Antibody substitutions against a thioredoxin-like protein

The target is a thioredoxin-like fold domain-containing protein from Candidatus Acidulodesulfobacterales, and the binder is an antibody Fv.

Target sequence: MNSNSEDSGAHRDGNDNIGDAADITKENKKAIKHEVILLVSKWCEECVPADRVWKTLFDERKDFTYRLIDVSEPEGRRISISLYIRSVPSTIIDGKLSYVGIPTKEDANELLS

Starting antibody: VH: QVQLVQSGAEVKKPGSSVKVSCKASGGTFSTYIFSWVRQAPGQGLEWMGWIYPIFGLTNYAQKFQGRVIITADESSNTAYMELNSLKSEDTAVYYCAKSDLTRTDRVISLDPLGLDIWGQGTMVTVSS VL: DIVLTQTPLSLPVSLGDQASISCRSSQSLLHSNGYNSLHWYLQKPGQSPKLLIYKASNRASGVPDRFSGSGSGTDFTLKISRVEAEDLGVYFCSQDDIYFPMTFGAGTKLELK

Co-folded model of the target and the binder:
């Protein structure tokens, strides 16, 4: 099985074992397979449980990047216009609108399969 | 009950600017989408632009791009429309109007519900 | 810009008549979420416009049930089942979108014969 080196979670920092056991820790890195973006807004109560689902899955899988982006910020606006986003919360996987609303954890896992 | 109250009528010379205010009472100002729509005497409705403060977005009709500035001040619950380089064909009644967010199922829709509340209108006359 | 074409531009009626007003869009107003971004307004003489119908078929608060909207895509219709005196005025269709410019039809004047 492809072994991922030990990983300090989503916030990868400079590894000084890239100094001591650098090659081993690199071999233990998880392969990132997907980019997940959750589009939200400030007054979106429905966005809270959606974020909770994705954060829970992010803590478990480690094979995707996860970002929570507000549609009012410049990047969020660009994504929303580009993909014609009509509601929040919306889940963007690998640059494509993949789910609208609050997924179950099972739904979220399926979207990444 | 949401109300939009606009500033009073104005008489302006060509080449000058006008800034019309639209004060909202009731409701939750930050969630409103404010549009400015004008109507020349005897004519139809012409959309000028909107501001969507919660998303930090503005959009202007191409005809007014470069001459119109639409802003919102959440602290005073007031939206503004400024039209620069006035010409006689800018003589019109200027309306502010708002839409709101909707909740459907477990999402907030980004689609406006149409302009459900309109201000009383502000007559702007441009004459030499 | 999306062009909305209303027909007729003038509609003479007798009180009690059924009235029907058409709005045609230069491109589809049906969005991926299943809604049409087409709205109807009435402007009575000397007054601000008033929203009658939103999203093609939904009556706004306080609007009598003699008003109905229908259509999808590019063709939309407003019907008044029995015209009353307070229904006289100019009817406008509009389309709006958070990402694109709003436009109005030219208006249909509903007036007594």
């Amino acid at each position: 099985m492809n072994s991922n080196s030990e990983d300090s979670g989503a916030h990868r920092d400079g590894n000084d074992n890239i100094g001591d056991a650098a090659d081993i820790t690199k071999e233990n890195k998880k392969a990132i397979k997907h980019e997940v973006i959750l589009l939200v807004s400030k007054w979106c109560e429905e966005c809270v449980p959606a974020d909770r689902v994705w954060k829970t899955l992010f803590d478990e899988r480690k094979d995707f990047t996860y970002r929570l982006i507000d549609v009012s910020e410049p990047e969020g606006r660009r994504i929303s216009i580009s993909l014609y986003i009509r509601s929040v919360p919306s889940t963007i996987i690998d640059g494509k609108l993949s789910y609208v609303g609050i997924p179950t954890k099972e739904d979220a896992n399926e979207l990444l399969s | 009950q949401v109300q939009l109250v606009q500033s009073g009528a104005e008489v302006k010379k060509p080449g000058s600017s006008v800034k019309v205010s639209c004060k909202a009472s009731g409701g939750t100002f930050s969630t409103y989408i404010f549009s400015w729509v004008r109507q020349a005497p005897g004519q139809g409705l012409e959309w000028m632009g909107w501001i969507y403060p919660i998303f930090g977005l503005t959009n202007y009709a191409q005809k007014f791009q470069g001459r119109v500035i639409i802003t919102a001040d959440e602290s005073s619950n007031t939206a503004y429309m400024e039209l620069n380089s006035l010409k006689s064909e800018d003589t019109a009644v200027y309306y502010c109007a708002k839409s709101d967010l909707t909740r459907t199922d477990r999402v907030i829709s980004l689609d406006p519900l149409g302009l459900d509340i309109w201000g009383q209108g502000t007559m702007v006359t441009v004459s030499s | 810009d999306i062009v909305l074409t209303q027909t007729p531009l003038s509609l003479p009626v007798s009180l009690g008549d059924q009235a029907s007003i058409s709005c045609r869009s230069s491109q589809s107003l049906l969005h991926s979420n299943g809604y049409n971004s087409l709205h109807w307004y009435l402007q009575k003489p000397g007054q601000s416009p008033k929203l009658l119908i939103y999203k093609a078929s939904n009556r706004a608060s306080g609007v009598p049930d003699r008003f109905s909207g229908s259509g999808s895509g590019t063709d939309f219709t407003l019907k008044i089942s029995r015209v009353e005196a307070e229904d006289l005025g100019v009817y406008f269709c509009s389309q709006d979108d958070i990402y694109f410019p709003m436009t109005f039809g030219a208006g249909t004047k509903l007036e007594l014969k």

Numbering is sequential along each chain, not by an antibody scheme. Antibody residues carry VH or VL, and all others belong to the target. Every structure and every gain or loss in binding is a computational prediction, unchecked by experiment.

The site is mostly loops, bordered by helices. At the start, CDR-H1 and CDR-H2 meet target W43, CDR-H3 reaches C44 and E46 and runs along R86 to V88, and the VL loops cover S80, I81 and Y84 to R86. Each round makes substitutions in the template, the best design so far.

1. With VH R103->H and VH L110->M, the design scores about level with the template, which stays. Histidine keeps a hydrogen bond to target E46 but gives up the salt bridge and the bond to the W43 backbone. Methionine preserves the backbone pairing with R86 while losing contact with I85. New contacts with R77 and Y84 may offset these losses.

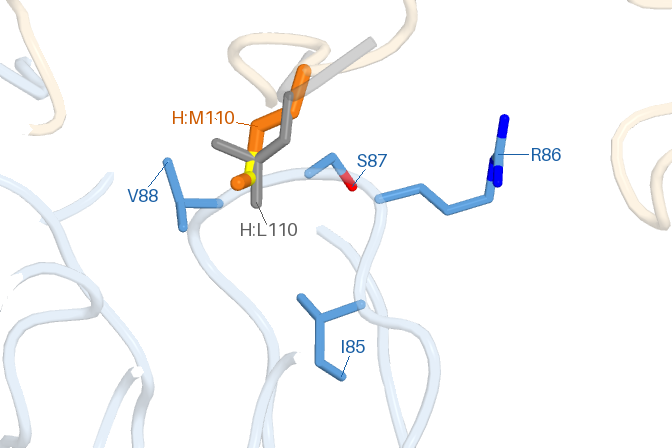
VH L110->M beside target I85 to V88, with the old side chain gray, the new one orange and target residues blue. Dashes in these pictures mark polar contacts in a single prediction; some don't hold up in repeat predictions, and the text doesn't count them.

2. VH R106->K with VH I108->M is predicted to strengthen binding greatly, and becomes the template. The arginine lay against target I102, whereas lysine only grazes that area. Methionine keeps isoleucine's contact with C44 and backbone bond to V88, and also packs against V88. Its longer, flexible side chain may fit this nonpolar patch better, though neither substitution is tested alone.

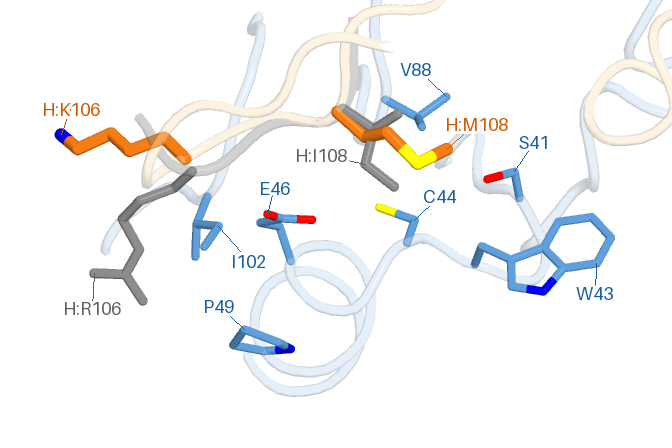
VH I108->M and VH R106->K near target W43, C44, V88 and I102.

3. VH R103->Q and VH D111->G score far below the template. The original residues form salt bridges with target E46 and R86, respectively, and both replacements are neutral. Lost charge pairing is a plausible cause, but the variant cannot be placed reliably on the target.

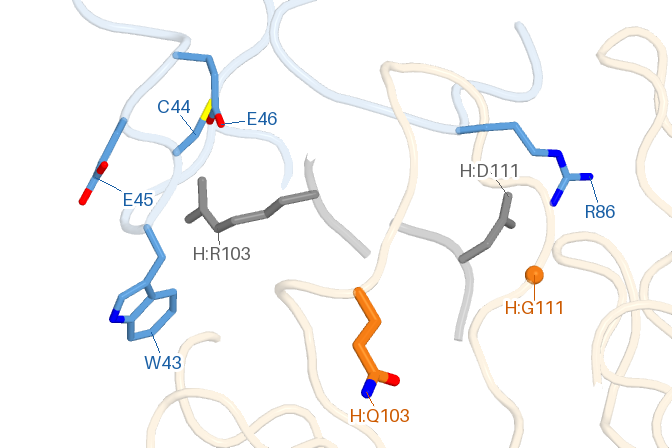
VH R103->Q and VH D111->G laid onto the template's pose, near target W43, E46 and R86.

4. Pairing VH L110->I with VL Y99->S is predicted to weaken binding sharply. In the template, the leucine lies along target R86 to V88, while the tyrosine covers S80, I81, Y84 and I85 and hydrogen-bonds to the backbone there. Serine is probably too small to do the same, although no dependable pose emerges to show it.

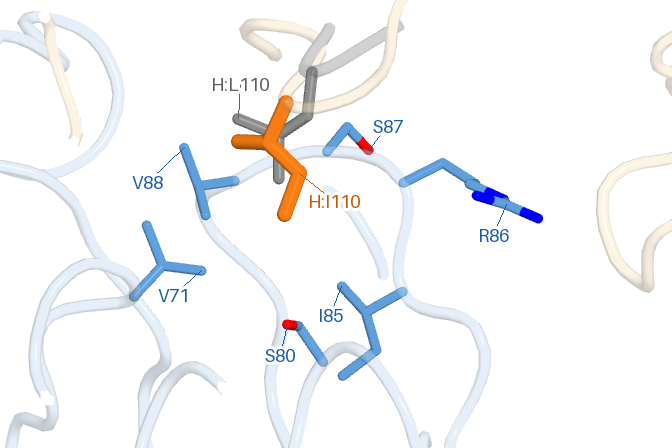
VH L110->I beside target V71, S80 and I85 to V88.

5. The variant with VL N33->E and VL Y99->I scores far below the template. The asparagine only brushes target R86, so the tyrosine has more to lose. Isoleucine is hydrophobic but lacks both its ring and its hydroxyl, which may matter here. The new binding geometry is uncertain.

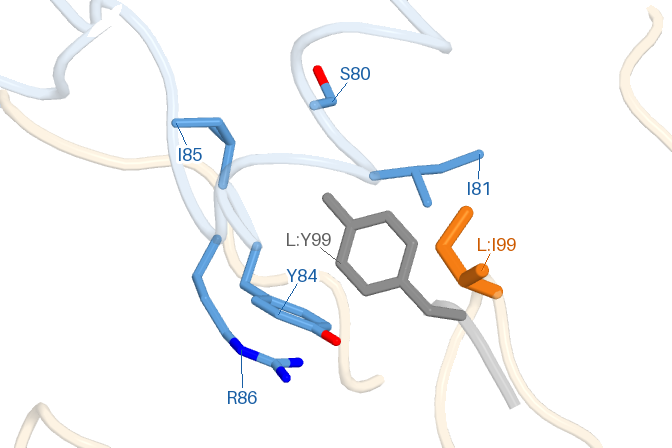
VL Y99->I overlaid on the template's pose, with target S80, I81, Y84 and I85.

6. VH D105->H plus VH M108->Y is predicted to weaken binding greatly. The aspartate has only marginal contact with target E46, while the methionine sits against C44 and V88. A rigid aromatic ring may be too bulky there, but without a trustworthy pose this remains a guess.

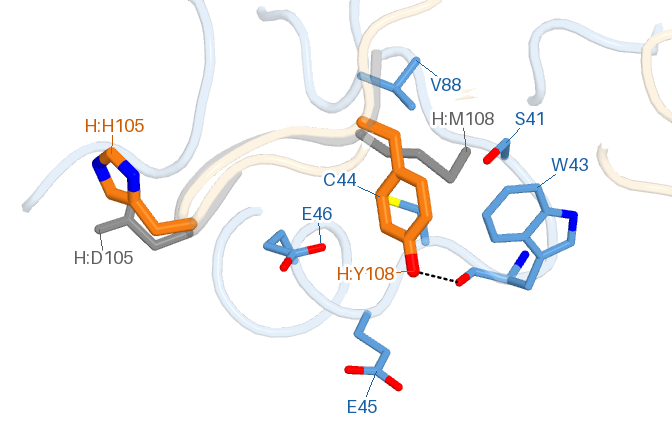
VH M108->Y and VH D105->H near target W43, C44, E46 and V88.

7. Together, VH G56->T, VH K106->R and VL Y99->S score far below the template. Both VH positions make only glancing contact beforehand, so suspicion again falls on removing the tyrosine from target S80, I81, Y84 and I85. The variant's own contacts cannot be assigned.

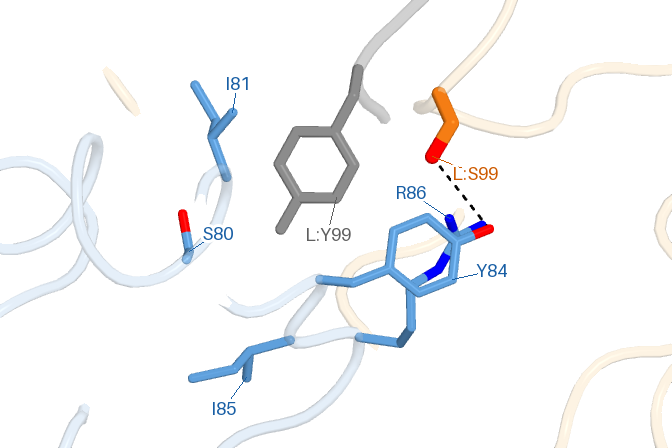
VL Y99->S facing target S80, I81, Y84 and I85.

8. VH S30->L, VH F55->I and VL Y99->R are predicted to weaken binding severely. The serine touches target W43, and the phenylalanine meets V71 and S80. The variant removes aromatic rings from both chains and puts a charge where tyrosine covered a largely nonpolar surface. Either change could explain why it finds no convincing pose.

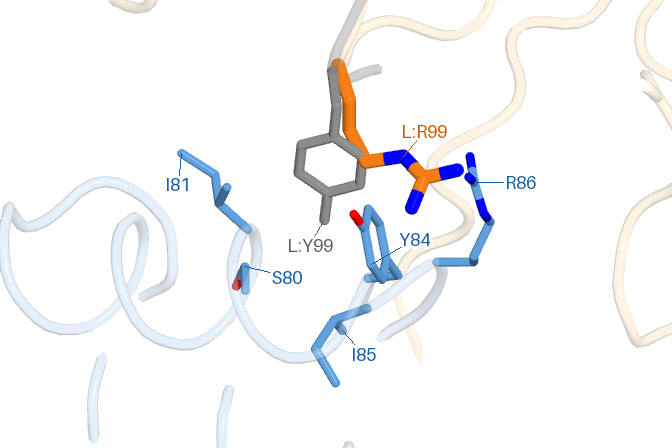
VL Y99->R laid onto the template's pose, beside target S80, I81, Y84 and I85.

9. Combining VH R103->H, VH M108->I and VH D111->L gives a design that scores far below the template. Histidine scarcely reaches target E46, isoleucine loses the packing against V88, and leucine touches R86 without pairing with its charge. Since the histidine is tolerated in round 1, the other substitutions are likelier causes.

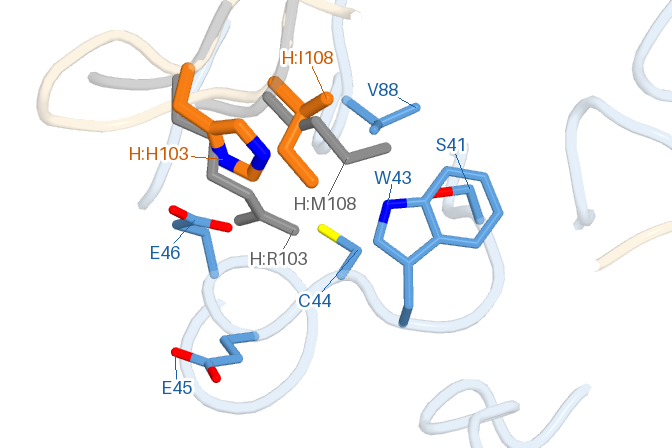
VH M108->I and VH R103->H near target W43, C44, E46 and V88.

10. VH D111->W with VL H31->D is predicted to weaken binding by a wide margin. Tryptophan still rests against target R86, but the salt bridge is gone. The new VL aspartate hardly reaches R86 and loses the histidine's hydrogen bond. An acid apparently needs the right position to pair with this arginine.

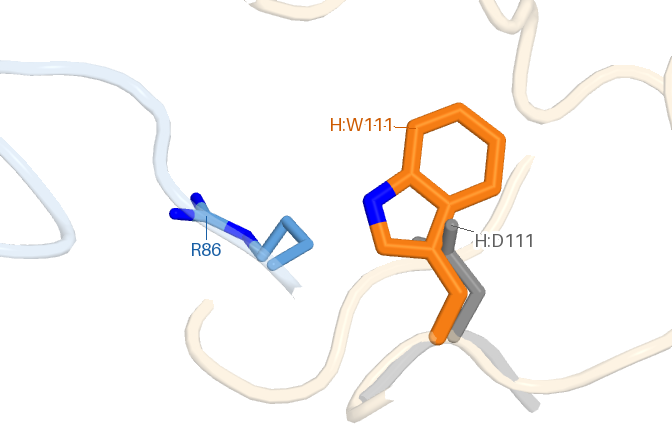
VH D111->W beside target R86.

11. With VH L101->P, VH V107->A and VL H31->N, the design scores above the template and replaces it. VH position 101 has no stable target contact before or after. Alanine only skims target S87 and V100, where valine packed. Asparagine stays against R86 without the histidine's hydrogen bond, while nearby VL N33 gains a bond to S87. That bond or a change in loop shape may help, but the contacts do not clearly explain the gain.

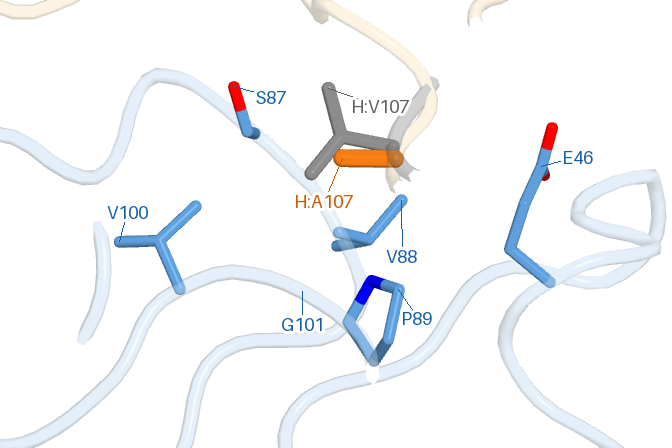
VH V107->A near target S87, V88, P89 and V100.

12. VH K106->R and VH M108->I are predicted to weaken binding, so the template stays. Arginine gains hydrogen bonds to target Y99 and the target I102 backbone, while isoleucine gives up packing against V88. This reversal of round 2 suggests that added hydrogen bonds need not make up for a poorer nonpolar fit.

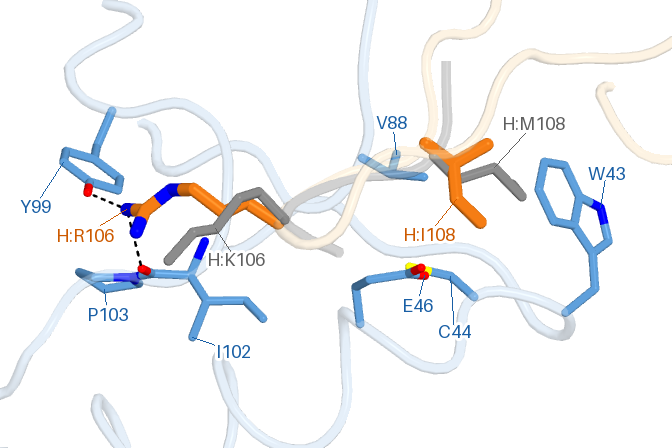
VH M108->I and VH K106->R near target C44, V88, Y99 and I102.

13. The set VH L110->R, VL S32->G and VL Y99->R scores far below the template. The serine is only a fringe contact, but the leucine and tyrosine pack along target S80 to V88. Arginines in their place may disrupt that packing and repel R86, though the pose is too uncertain to tell.

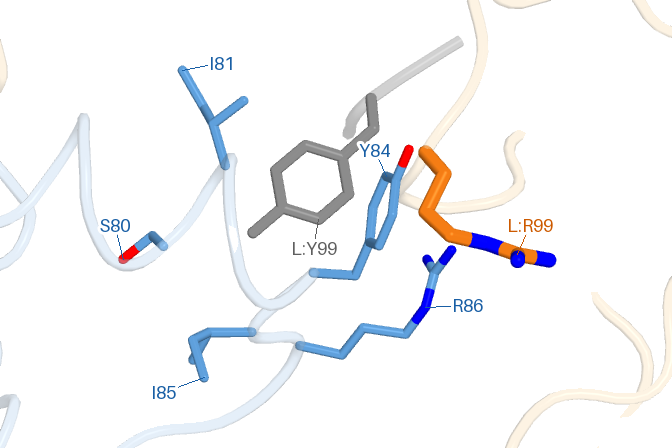
VL Y99->R superimposed on the template's pose, near target S80, I81 and Y84 to R86.

14. VH L110->D, VH D111->E and VL F100->S are predicted to weaken binding greatly. Aspartate puts a charge where leucine packed along target R86 to V88, glutamate lengthens the partner of R86, and serine removes the ring that met Y84. No reliable complex results, so extra negative charge near R86 seems a poor exchange for packing.

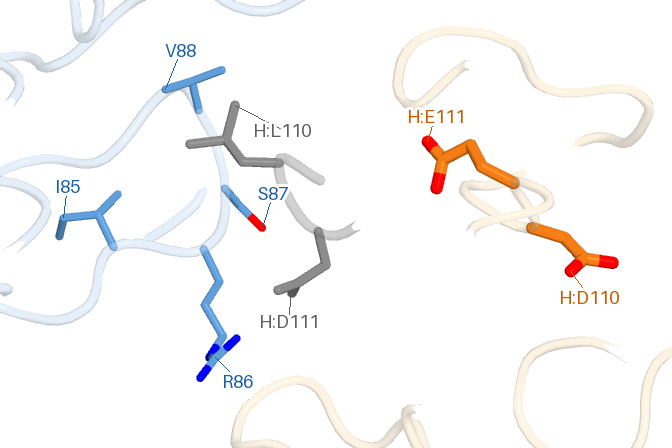
VH L110->D and VH D111->E laid onto the template's pose, beside target I85 to V88.

15. VH P53->L with VH T102->G is predicted to strengthen binding, and both carry forward. Neither position holds a steady target contact before or after. Elsewhere, VH M108 gains contact with target W43, and VH G56 loses a backbone hydrogen bond to R77. The benefit is presumably indirect, perhaps through the way the loops settle.

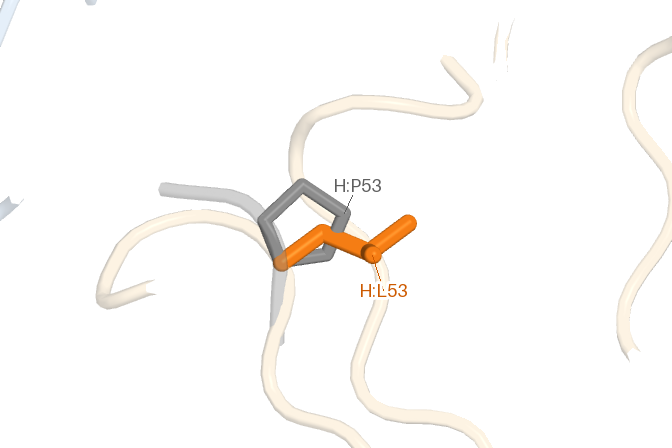
VH P53->L, with no target residue close enough to be drawn.

16. VH M108->I and VL F100->L score far below the template. Isoleucine retains target C44 and the backbone bond to V88, but no longer packs against W43 or V88. Leucine fails to hold Y84 as phenylalanine did. Both substitutions look conservative, yet each removes packing, which probably accounts for the drop.

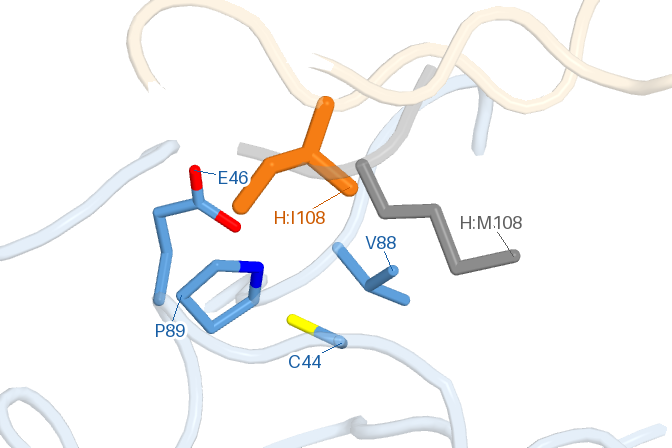
VH M108->I with the template laid onto the new pose, near target C44, E46, V88 and P89.

17. VH M108->V, VL N31->W and VL D97->W are predicted to weaken binding sharply. Valine keeps only the backbone bond to target V88. Both tryptophans lie against R86, and VL W97 also meets Y84, but the salt bridge from VL D97 disappears. The antibody shifts, and VH T28 and VH T31 lose contact with W43. Added bulk seems unable to replace the original fit.

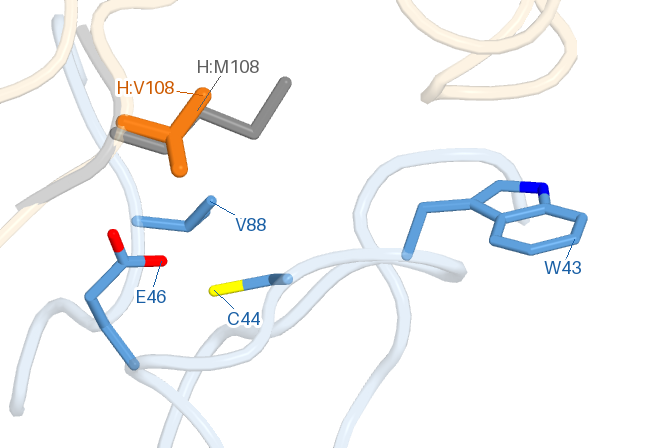
VH M108->V near target W43, C44, E46 and V88.

The best design overall comes from round 15. It scores far above the start, and its interface is modelled with confidence. It carries VH P53->L, VH L101->P, VH T102->G, VH R106->K, VH V107->A, VH I108->M and VL H31->N.

Final antibody: VH: QVQLVQSGAEVKKPGSSVKVSCKASGGTFSTYIFSWVRQAPGQGLEWMGWIYLIFGLTNYAQKFQGRVIITADESSNTAYMELNSLKSEDTAVYYCAKSDPGRTDKAMSLDPLGLDIWGQGTMVTVSS VL: DIVLTQTPLSLPVSLGDQASISCRSSQSLLNSNGYNSLHWYLQKPGQSPKLLIYKASNRASGVPDRFSGSGSGTDFTLKISRVEAEDLGVYFCSQDDIYFPMTFGAGTKLELK

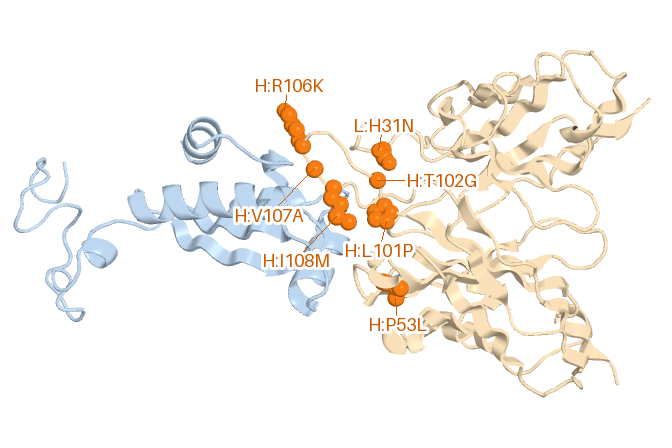
The final complex, with the target pale blue, the antibody pale orange and side chains that differ from the start as orange spheres.

Because substitutions always come in groups, the preferences at single positions are inferences. The predictions favor a CDR-H3 whose backbone pairs with target R86 and V88, with a flexible nonpolar methionine at VH 108 against W43, C44 and V88, and leucine or possibly methionine at VH 110. They also favor aromatic rings at VL Y99 and VL F100 over the surface around target Y84, while CDR-H1 and VH I54 cover W43 and VH F55 meets V71.

For charge, the predictions favor aspartates at VH 111 and VL 97 facing target R86, with VL N31 and VL N33 alongside. VH R103 pairs with E46, though a hydrogen-bonding histidine appears tolerable. They disfavor designs that replace VL Y99, remove either acid beside R86, put a charge at VH 110, or place a branched or aromatic side chain at VH 108. The predicted gains keep these anchors while extending nonpolar contact or changing loop residues that make little direct contact.